Mutations in a minibinder against archaeal RNA polymerase subunit H

The target is DNA-directed RNA polymerase subunit H from Archaea.

Target sequence: MPDKKAPEHELIPEHSIISKKEGEEILSTYKVSRLQIPKIKAKDAALDGMGAKAGDIVKVTRADGSVNYRLVV

Starting binder sequence: SSSSSSDDDDDEGLTPELQKALNKAKNAVTAAQAGKISAGDVIKTAESVLKKLKKRKKELEKDPSKSNKDAIDNVDVHIDIVEEVIAKYAS

Here is the predicted structure of the unmutated complex.
Amino acid sequence: MPDKKAPEHELIPEHSIISKKEGEEILSTYKVSRLQIPKIKAKDAALDGMGAKAGDIVKVTRADGSVNYRLVV
Amino acid sequence: SSSSSSDDDDDEGLTPELQKALNKAKNAVTAAQAGKISAGDVIKTAESVLKKLKKRKKELEKDPSKSNKDAIDNVDVHIDIVEEVIAKYAS
């Protein structure tokens, strides 16, 4: 059970791993460097079972349609 | 100083000095996008950070235990990112 204040635990955001090449295209479209995006650990519970590797980009889609990207480290 | 975003403060293999250097490079890119500094200034900062990352990778490779492998992979990711920044601003 997560003990920290669960972030909108009733509305779990969708996480999907996109390839490095696809990630580069998306970051270029939004004019954002990988240095500027938040990081997420490969062992993070949100990525469990997904085979995330260091260097992957994770697309996080929330129920309101907002999209955020994170760098796997 | 107080920080409202510290999600990346516990990266494997990154010393506090490297984390600070990476933050400086991040801030340099942000400032360049805002028109506050030149591409040349970004490159100078990024090259300094890259040098430190490569040195750190070599230190970790001296003891390639399993725990250091994850640290090496993380440092490698940051090397790739910083090299990409240098290449982007050099063109």
């Amino acid at each position: 059970m997560p003990d920290k204040k669960a972030p909108e635990h009733e509305l779990i955001p969708e996480h999907s791993i996109i390839s490095k090449k696809e990630g580069e295209e998306i970051l270029s479209t939004y004019k954002v460097s990988r240095l500027q995006i938040p990081k997420i650990k490969a062992k993070d519970a949100a990525l469990d079972g997904m085979g995330a590797k260091a260097g992957d980009i994770v697309k996080v889609t929330r129920a309101d349609g907002s999209v955020n990207y994170r760098l796997v480290v | 100083s107080s920080s409202s975003s510290s999600d990346d403060d516990d990266d494997e293999g990154l010393t506090p000095e490297l984390q600070k250097a990476l933050n400086k490079a991040k801030n340099a890119v942000t400032a360049a996008q805002a028109g506050k500094i030149s591409a040349g200034d970004v490159i100078k900062t990024a090259e300094s950070v890259l040098k430190k990352l490569k040195k750190r990778k070599k230190e970790l490779e001296k003891d390639p235990s399993k725990s250091n492998k994850d640290a090496i992979d993380n440092v490698d990711v940051h090397i790739d990112i910083v090299e990409e920044v240098i290449a982007k601003y050099a063109s």

All structures and outcomes here are computed rather than measured, with each effect derived by comparing predicted interfaces.

With the first candidate, p.Asp8Glu/p.Val85Phe, predicted binding worsens relative to the starting design. Binder loop position 8 has no stable target contact with either side chain. On helix 3, Val85 grazes target Ser33 and Leu35, whereas the phenylalanine rests against Ser33. Binder Thr30 loses its hydrogen bond to target Gln36, suggesting that the bulky ring disturbs the fit nearby.

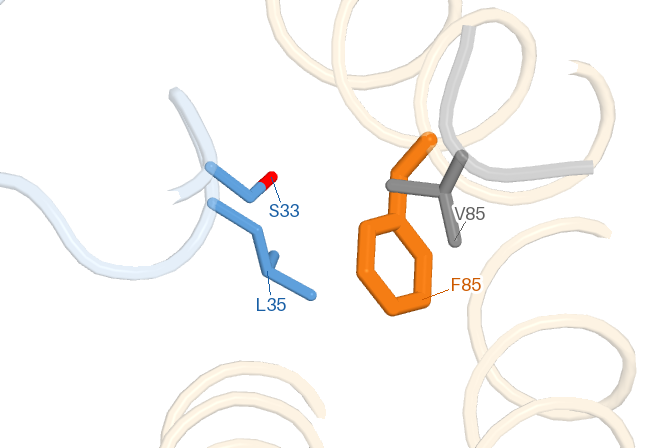
Binder mutation p.Val85Phe beside target Ser33 and Leu35, with the old side chain gray, the new one orange and target residues blue. Dashes in these pictures mark polar contacts in a single prediction; only those that persist from model to model count as bonds in the text.

According to the prediction, the p.Glu12Asp/p.Asn74Ser variant binds better than the starting design, and it becomes the running best. The shorter acid at loop position 12 gives up a salt bridge to target Lys43 and only brushes Lys41. On helix 3, Ser74 lightly touches target Ala54 as well as Val73, which the asparagine already grazed. These contacts do not explain the gain.

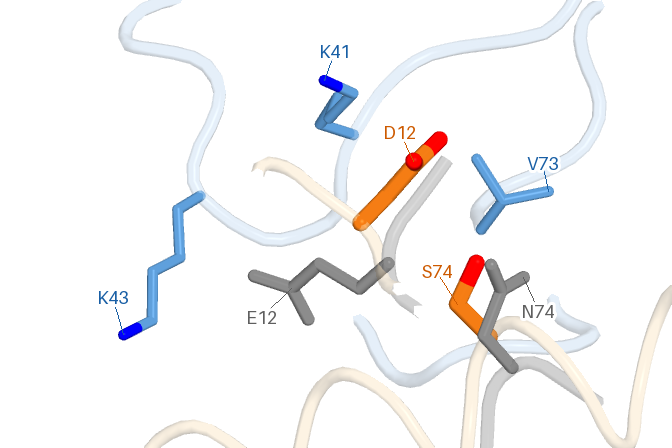
Binder mutations p.Glu12Asp/p.Asn74Ser with target Lys41, Lys43 and Val73.

The p.Gln33Asn/p.Glu84Leu pair is expected to leave the binder attached less tightly. Gln33, on helix 1, hydrogen-bonds to target Gln36 and the backbone of Lys31, while asparagine, one methylene shorter, merely skims Gln36. Leucine at position 84 on helix 3 cannot keep the salt bridge to target Arg34, and binder Lys26 loses its packing against target Gln36. Either mutation could be responsible.

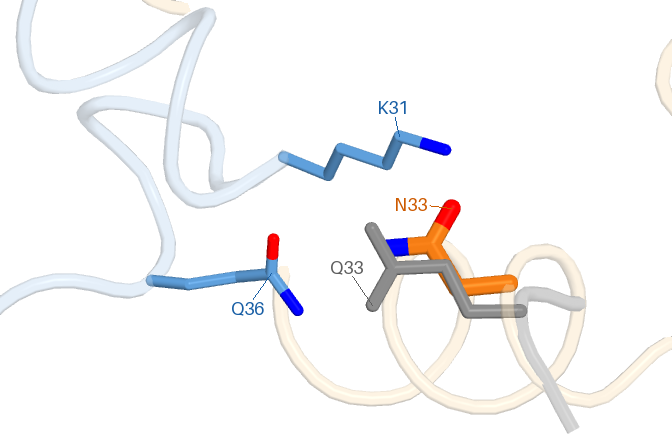
Binder mutation p.Gln33Asn with target Lys31 and Gln36.

Modelled binding with p.His78Tyr/p.Ile81Val improves, and both helix 3 mutations are carried forward. Tyr78 keeps the histidine's contact with target Val73 and also lies against Lys39, whose long aliphatic stem suits an aromatic ring. Val81 still meets target Arg34 and Leu35 but no longer reaches Leu71. The tyrosine's wider contact is a plausible cause, although the two mutations are not tested separately.

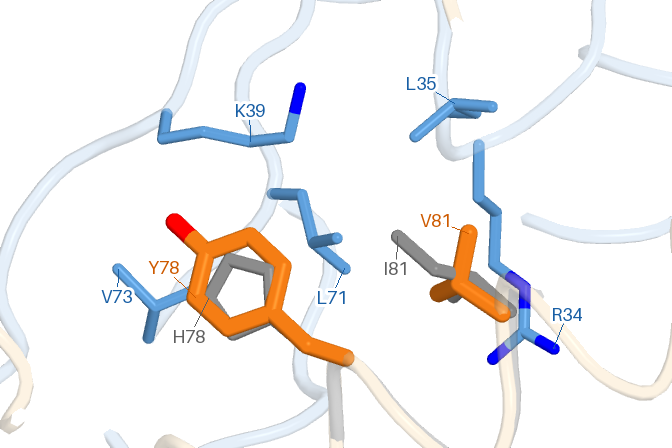
Binder mutations p.His78Tyr/p.Ile81Val with target Arg34, Leu35, Lys39, Leu71 and Val73.

The p.Glu47Lys/p.Val49Ala variant is predicted to bind about as well as the running best and is not retained. Both positions lie on binder helix 2 and make no lasting target contact before or after, which probably explains why even a charge reversal matters little.

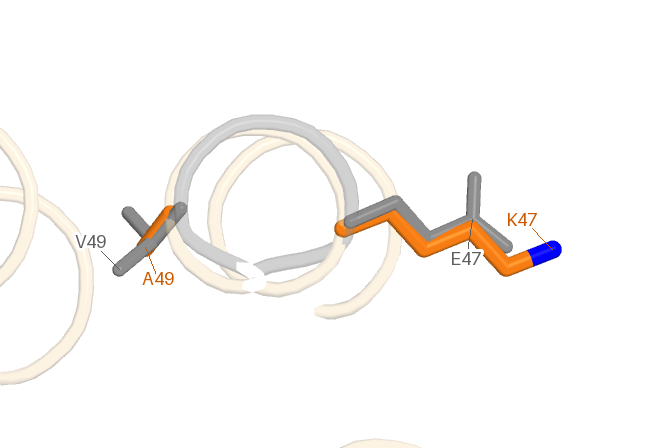
Binder mutations p.Glu47Lys/p.Val49Ala, with no target residue near enough to draw.

In the model, p.Leu22Val/p.Val81Ala leaves binding about as tight, so the running best stands. Position 22 on helix 1 stays at the fringe of target Leu35, and Ala81 preserves the valine's contacts with target Arg34 and Leu35. Elsewhere, binder Val82 settles against Leu35, Asp80 loses its salt bridge to Arg34, and Glu84 nears the like-charged target Glu24. These shifts may offset one another.

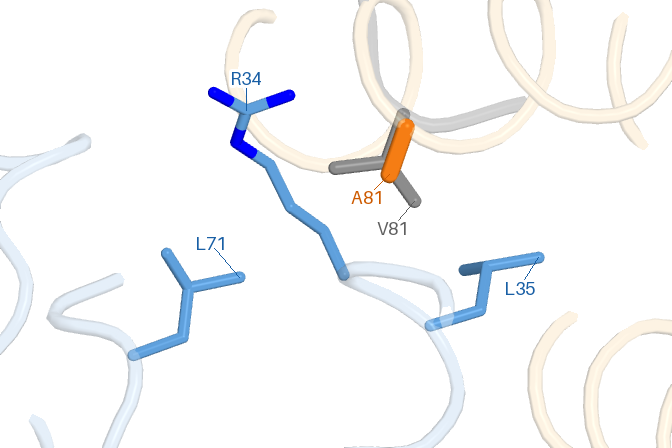
Binder mutation p.Val81Ala with target Arg34, Leu35 and Leu71.

Computed binding with p.Asp12Ile/p.Val77Leu worsens. In the running best, loop residue Asp12 lies against target Lys41 and Val73, and isoleucine keeps only Val73. On helix 3, Leu77 adds Val73 to the valine's contacts with target Ala54, Gly55 and Leu71, while binder Ser74 loses its hold on Val73. The longer leucine may displace its neighbor, or the loop may miss its acid near Lys41.

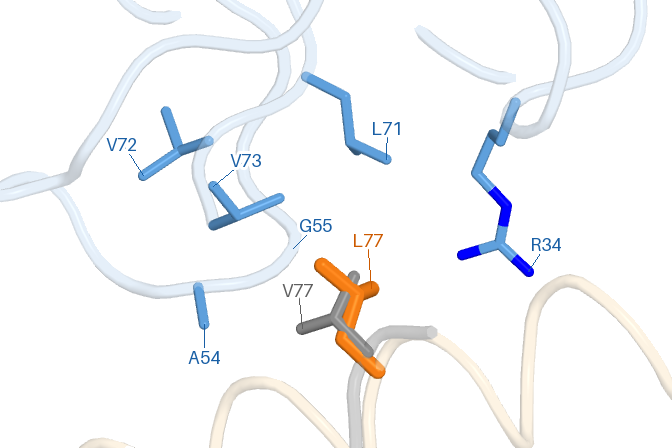
Binder mutation p.Val77Leu with target Ala54, Gly55, Leu71 and Val73.

According to the prediction, the p.Asp70Arg/p.Asp80Glu variant binds much like the running best, which remains in place. Both sites are on helix 3. Asp70 only skirts target Lys43, and arginine brings a like charge close to it. Glu80 trades the aspartate's salt bridge to target Arg34 for glancing contact with Lys20 and Arg34. Both changes look unfavorable, so these positions appear to contribute little.

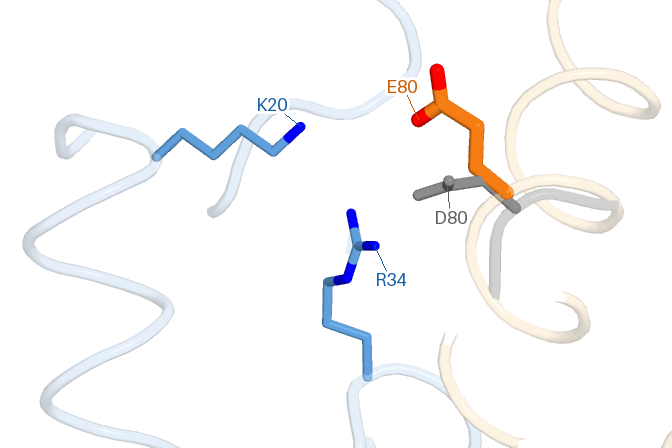
Binder mutation p.Asp80Glu with target Lys20 and Arg34.

The combination p.Asp10Trp/p.Ala25Tyr/p.Val77Phe/p.Val85Thr is expected to leave binding far weaker. Beforehand, loop residue Asp10 makes a backbone hydrogen bond with target Lys41, Ala25 on helix 1 grazes target Leu35, and Val85 rests on that leucine. Val77 covers target Ala54, Gly55 and Leu71. The mutant cannot be placed reliably, so its contacts are unknown, and crowding by the aromatic rings is only a possibility.

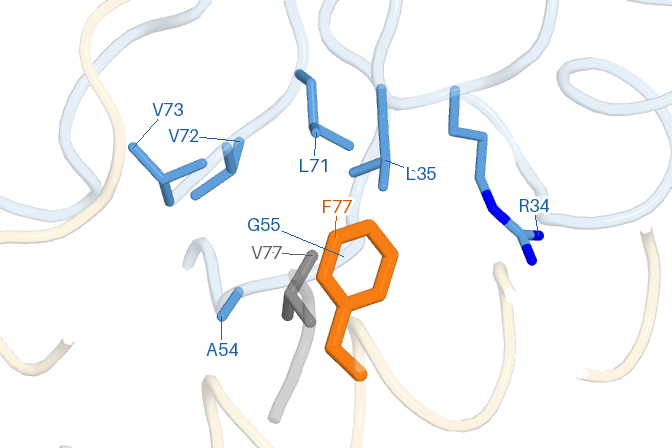
Binder mutation p.Val77Phe with target Arg34, Leu35, Ala54, Gly55 and Leu71.

Predicted binding with p.Asp11Asn/p.Ser74Gly/p.Glu84Gln/p.Val85Ile declines. Loop position 11 remains in faint contact with target Lys41, and Ile85 sits on target Leu35 as valine did. Gly74 loses most of the serine's contact with target Val73, and Gln84 reduces the salt bridge with target Arg34 to a hydrogen bond. Binder Val29 also leaves target Gln36. These losses apparently outweigh a new salt bridge from binder Asp80 to target Lys20.

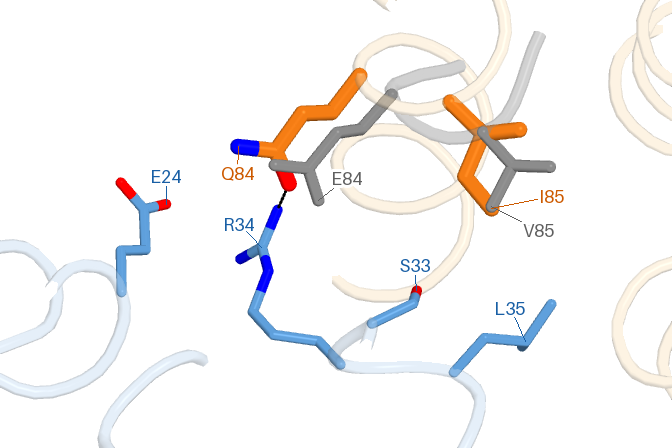
Binder mutations p.Glu84Gln/p.Val85Ile with target Glu24, Ser33, Arg34 and Leu35.

The p.Gln33Tyr/p.Ser74Gly variant is predicted to bind far worse than the running best. Tyr33 leans on target Lys31 and Val32 but forfeits the glutamine's hydrogen bonds to Lys31 and Gln36, and Gly74 again scarcely reaches target Val73. Binder Asp12 gains a salt bridge to target Lys39, Val77 reaches Val73, and Glu84 approaches the like-charged target Glu24. Ring packing seems a poor substitute for the hydrogen bonds, though the glycine may share the blame.

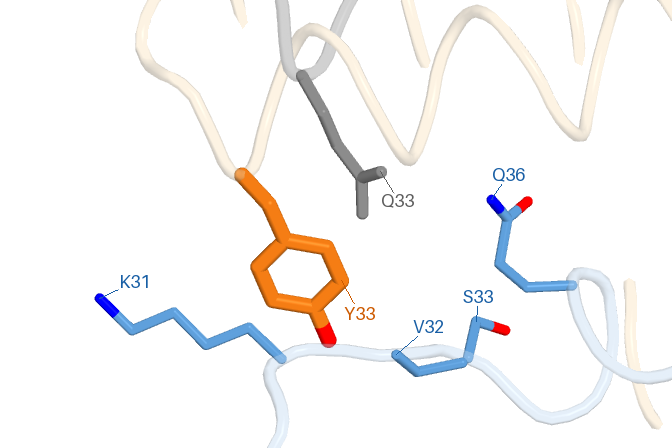
Binder mutation p.Gln33Tyr with target Lys31, Val32, Ser33 and Gln36.

In the model, p.Leu22Phe/p.Asp73Leu/p.Val77Trp/p.Glu84Val leaves the binder far less tightly bound. Leu22 and helix 3 residue Asp73 originally make marginal contact with target Leu35 and Ala54, respectively. No dependable arrangement of the mutant complex emerges, so new contacts cannot be assigned. Tryptophan may be too large for the valine's place beside target Ala54, Gly55 and Leu71, and Val84 has no charge to pair with target Arg34.

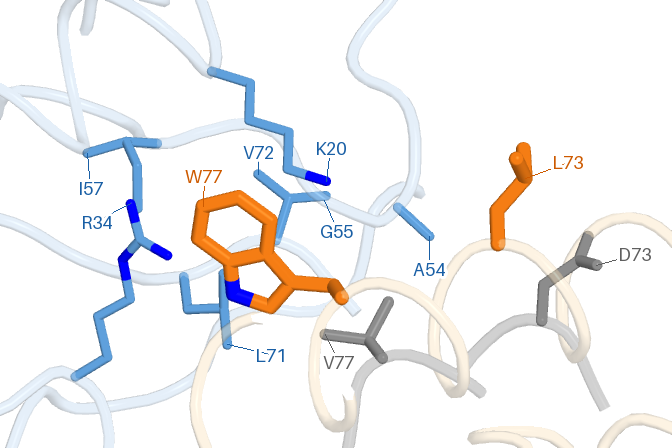
Binder mutations p.Asp73Leu/p.Val77Trp with target Lys20, Arg34, Ala54, Gly55 and Leu71.

Modelled binding with p.Asp10Ser/p.Asp12Glu/p.Gln33Val/p.Val77Ile worsens. Ser10 keeps the backbone hydrogen bond with target Lys41, and Ile77 meets the same target residues as valine. Glu12 exchanges the aspartate's packing against target Lys41 and Val73 for light contact with Lys41 and Lys43. Val33, whose side chain cannot hydrogen-bond, loses hold of target Lys31 and Gln36. That loss is a likely contributor, but it is not isolated.

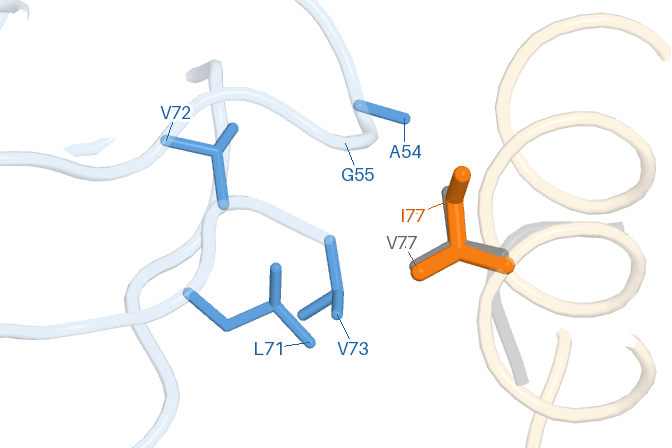
Binder mutation p.Val77Ile with target Ala54, Gly55, Leu71, Val72 and Val73.

According to the prediction, the p.Ser6Asn/p.Lys26Glu/p.Ser67Ala/p.Val81Glu variant binds better than the running best and replaces it. Loop position 6 and helix 3 position 67 remain without stable target contacts. On helix 1, Glu26 keeps the lysine's contact with target Gln36 but not Leu35. Glu81 still lies against target Arg34 and Leu35 and adds a salt bridge to Lys39. Binder Val77 shifts from target Gly55 and Leu71 to Val73, and Asp80 loses its bridge to Arg34. The gain may reflect a better charge match with this basic surface.

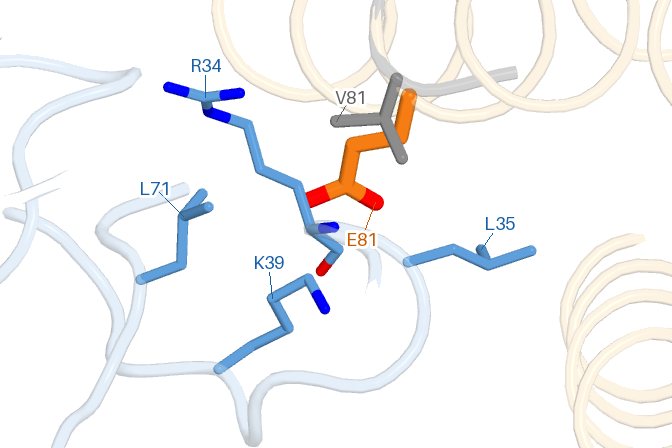
Binder mutation p.Val81Glu with target Arg34, Leu35, Lys39 and Leu71.

The p.Glu26Ile/p.Val29Ile pair is expected to leave binding much weaker. Both helix 1 positions keep their contact with target Gln36 and now reach Leu35 too. On helix 3, however, Glu81 loses its salt bridge to target Lys39, Val82 replaces Val85 against Leu35, and Val77 returns from target Val73 to Gly55 and Leu71. Added hydrophobic bulk on one helix appears to shift the other out of a better position.

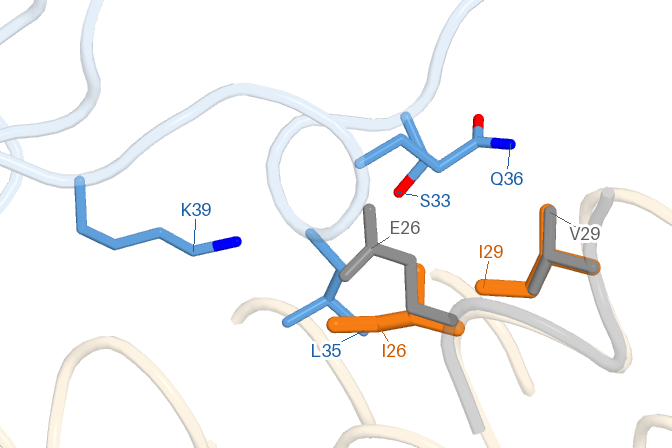
Binder mutations p.Glu26Ile/p.Val29Ile with target Ser33, Leu35, Gln36 and Lys39.

Computed binding with p.Asp11Asn/p.Glu84Gln worsens. In the running best, Asp11 lies along target Lys41 and forms a salt bridge with it, while Glu84 pairs with target Arg34. The amides retain only slight contact with these partners, although binder Val77 and Glu81 gain contact with target Leu71. Because both mutations nearly preserve size, lost charge at one or both sites is the likely cause.

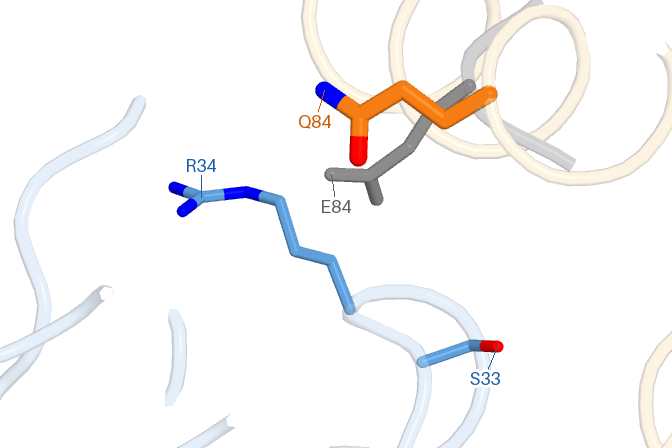
Binder mutation p.Glu84Gln with target Ser33 and Arg34.

The best design overall carries p.Ser6Asn/p.Glu12Asp/p.Lys26Glu/p.Ser67Ala/p.Asn74Ser/p.His78Tyr/p.Ile81Glu relative to the start. It is predicted to bind far better than the starting design, and its interface is modelled with confidence.

Final binder sequence: SSSSSNDDDDDDGLTPELQKALNKAENAVTAAQAGKISAGDVIKTAESVLKKLKKRKKELEKDPSKANKDAIDSVDVYIDEVEEVIAKYAS

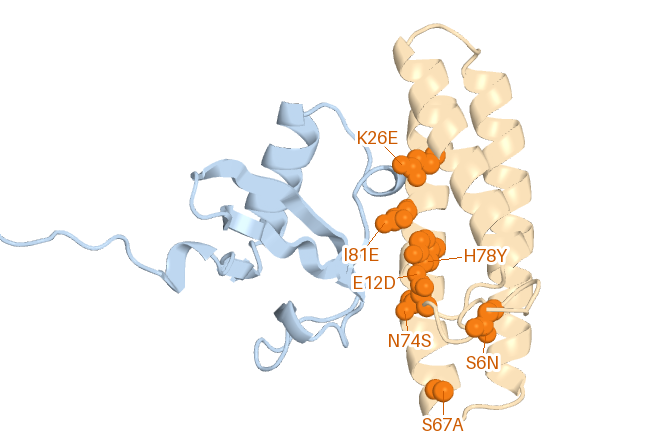
The whole final complex, with the target pale blue, the binder pale orange and side chains that differ from the start as orange spheres.

The predictions favor a binder that meets this target's basic residues with acids: Asp11 at target Lys41, Glu81 at Lys39 and Glu84 at Arg34. On helix 1, they favor Gln33, with the reach to hydrogen-bond to target Gln36 and the Lys31 backbone, while binder Glu26, Val29 and Thr30 also engage Gln36. On helix 3, they favor a small Ser74, a compact Val77 and an aromatic Tyr78 around target Val73, with Val85 against target Leu35. Binder positions 47, 49, 70 and 80 appear tolerant.

The predictions disfavor candidates that replace binder Gln33, neutralize Glu84, enlarge Val77 or Val85, reduce Ser74 to glycine, or put isoleucine at both 26 and 29. Every candidate combines mutations, so these preferences for single positions are inferences. Together they argue against adding hydrophobic contact at the expense of the hydrogen bonds from binder Gln33 or the salt bridges from Glu81 and Glu84.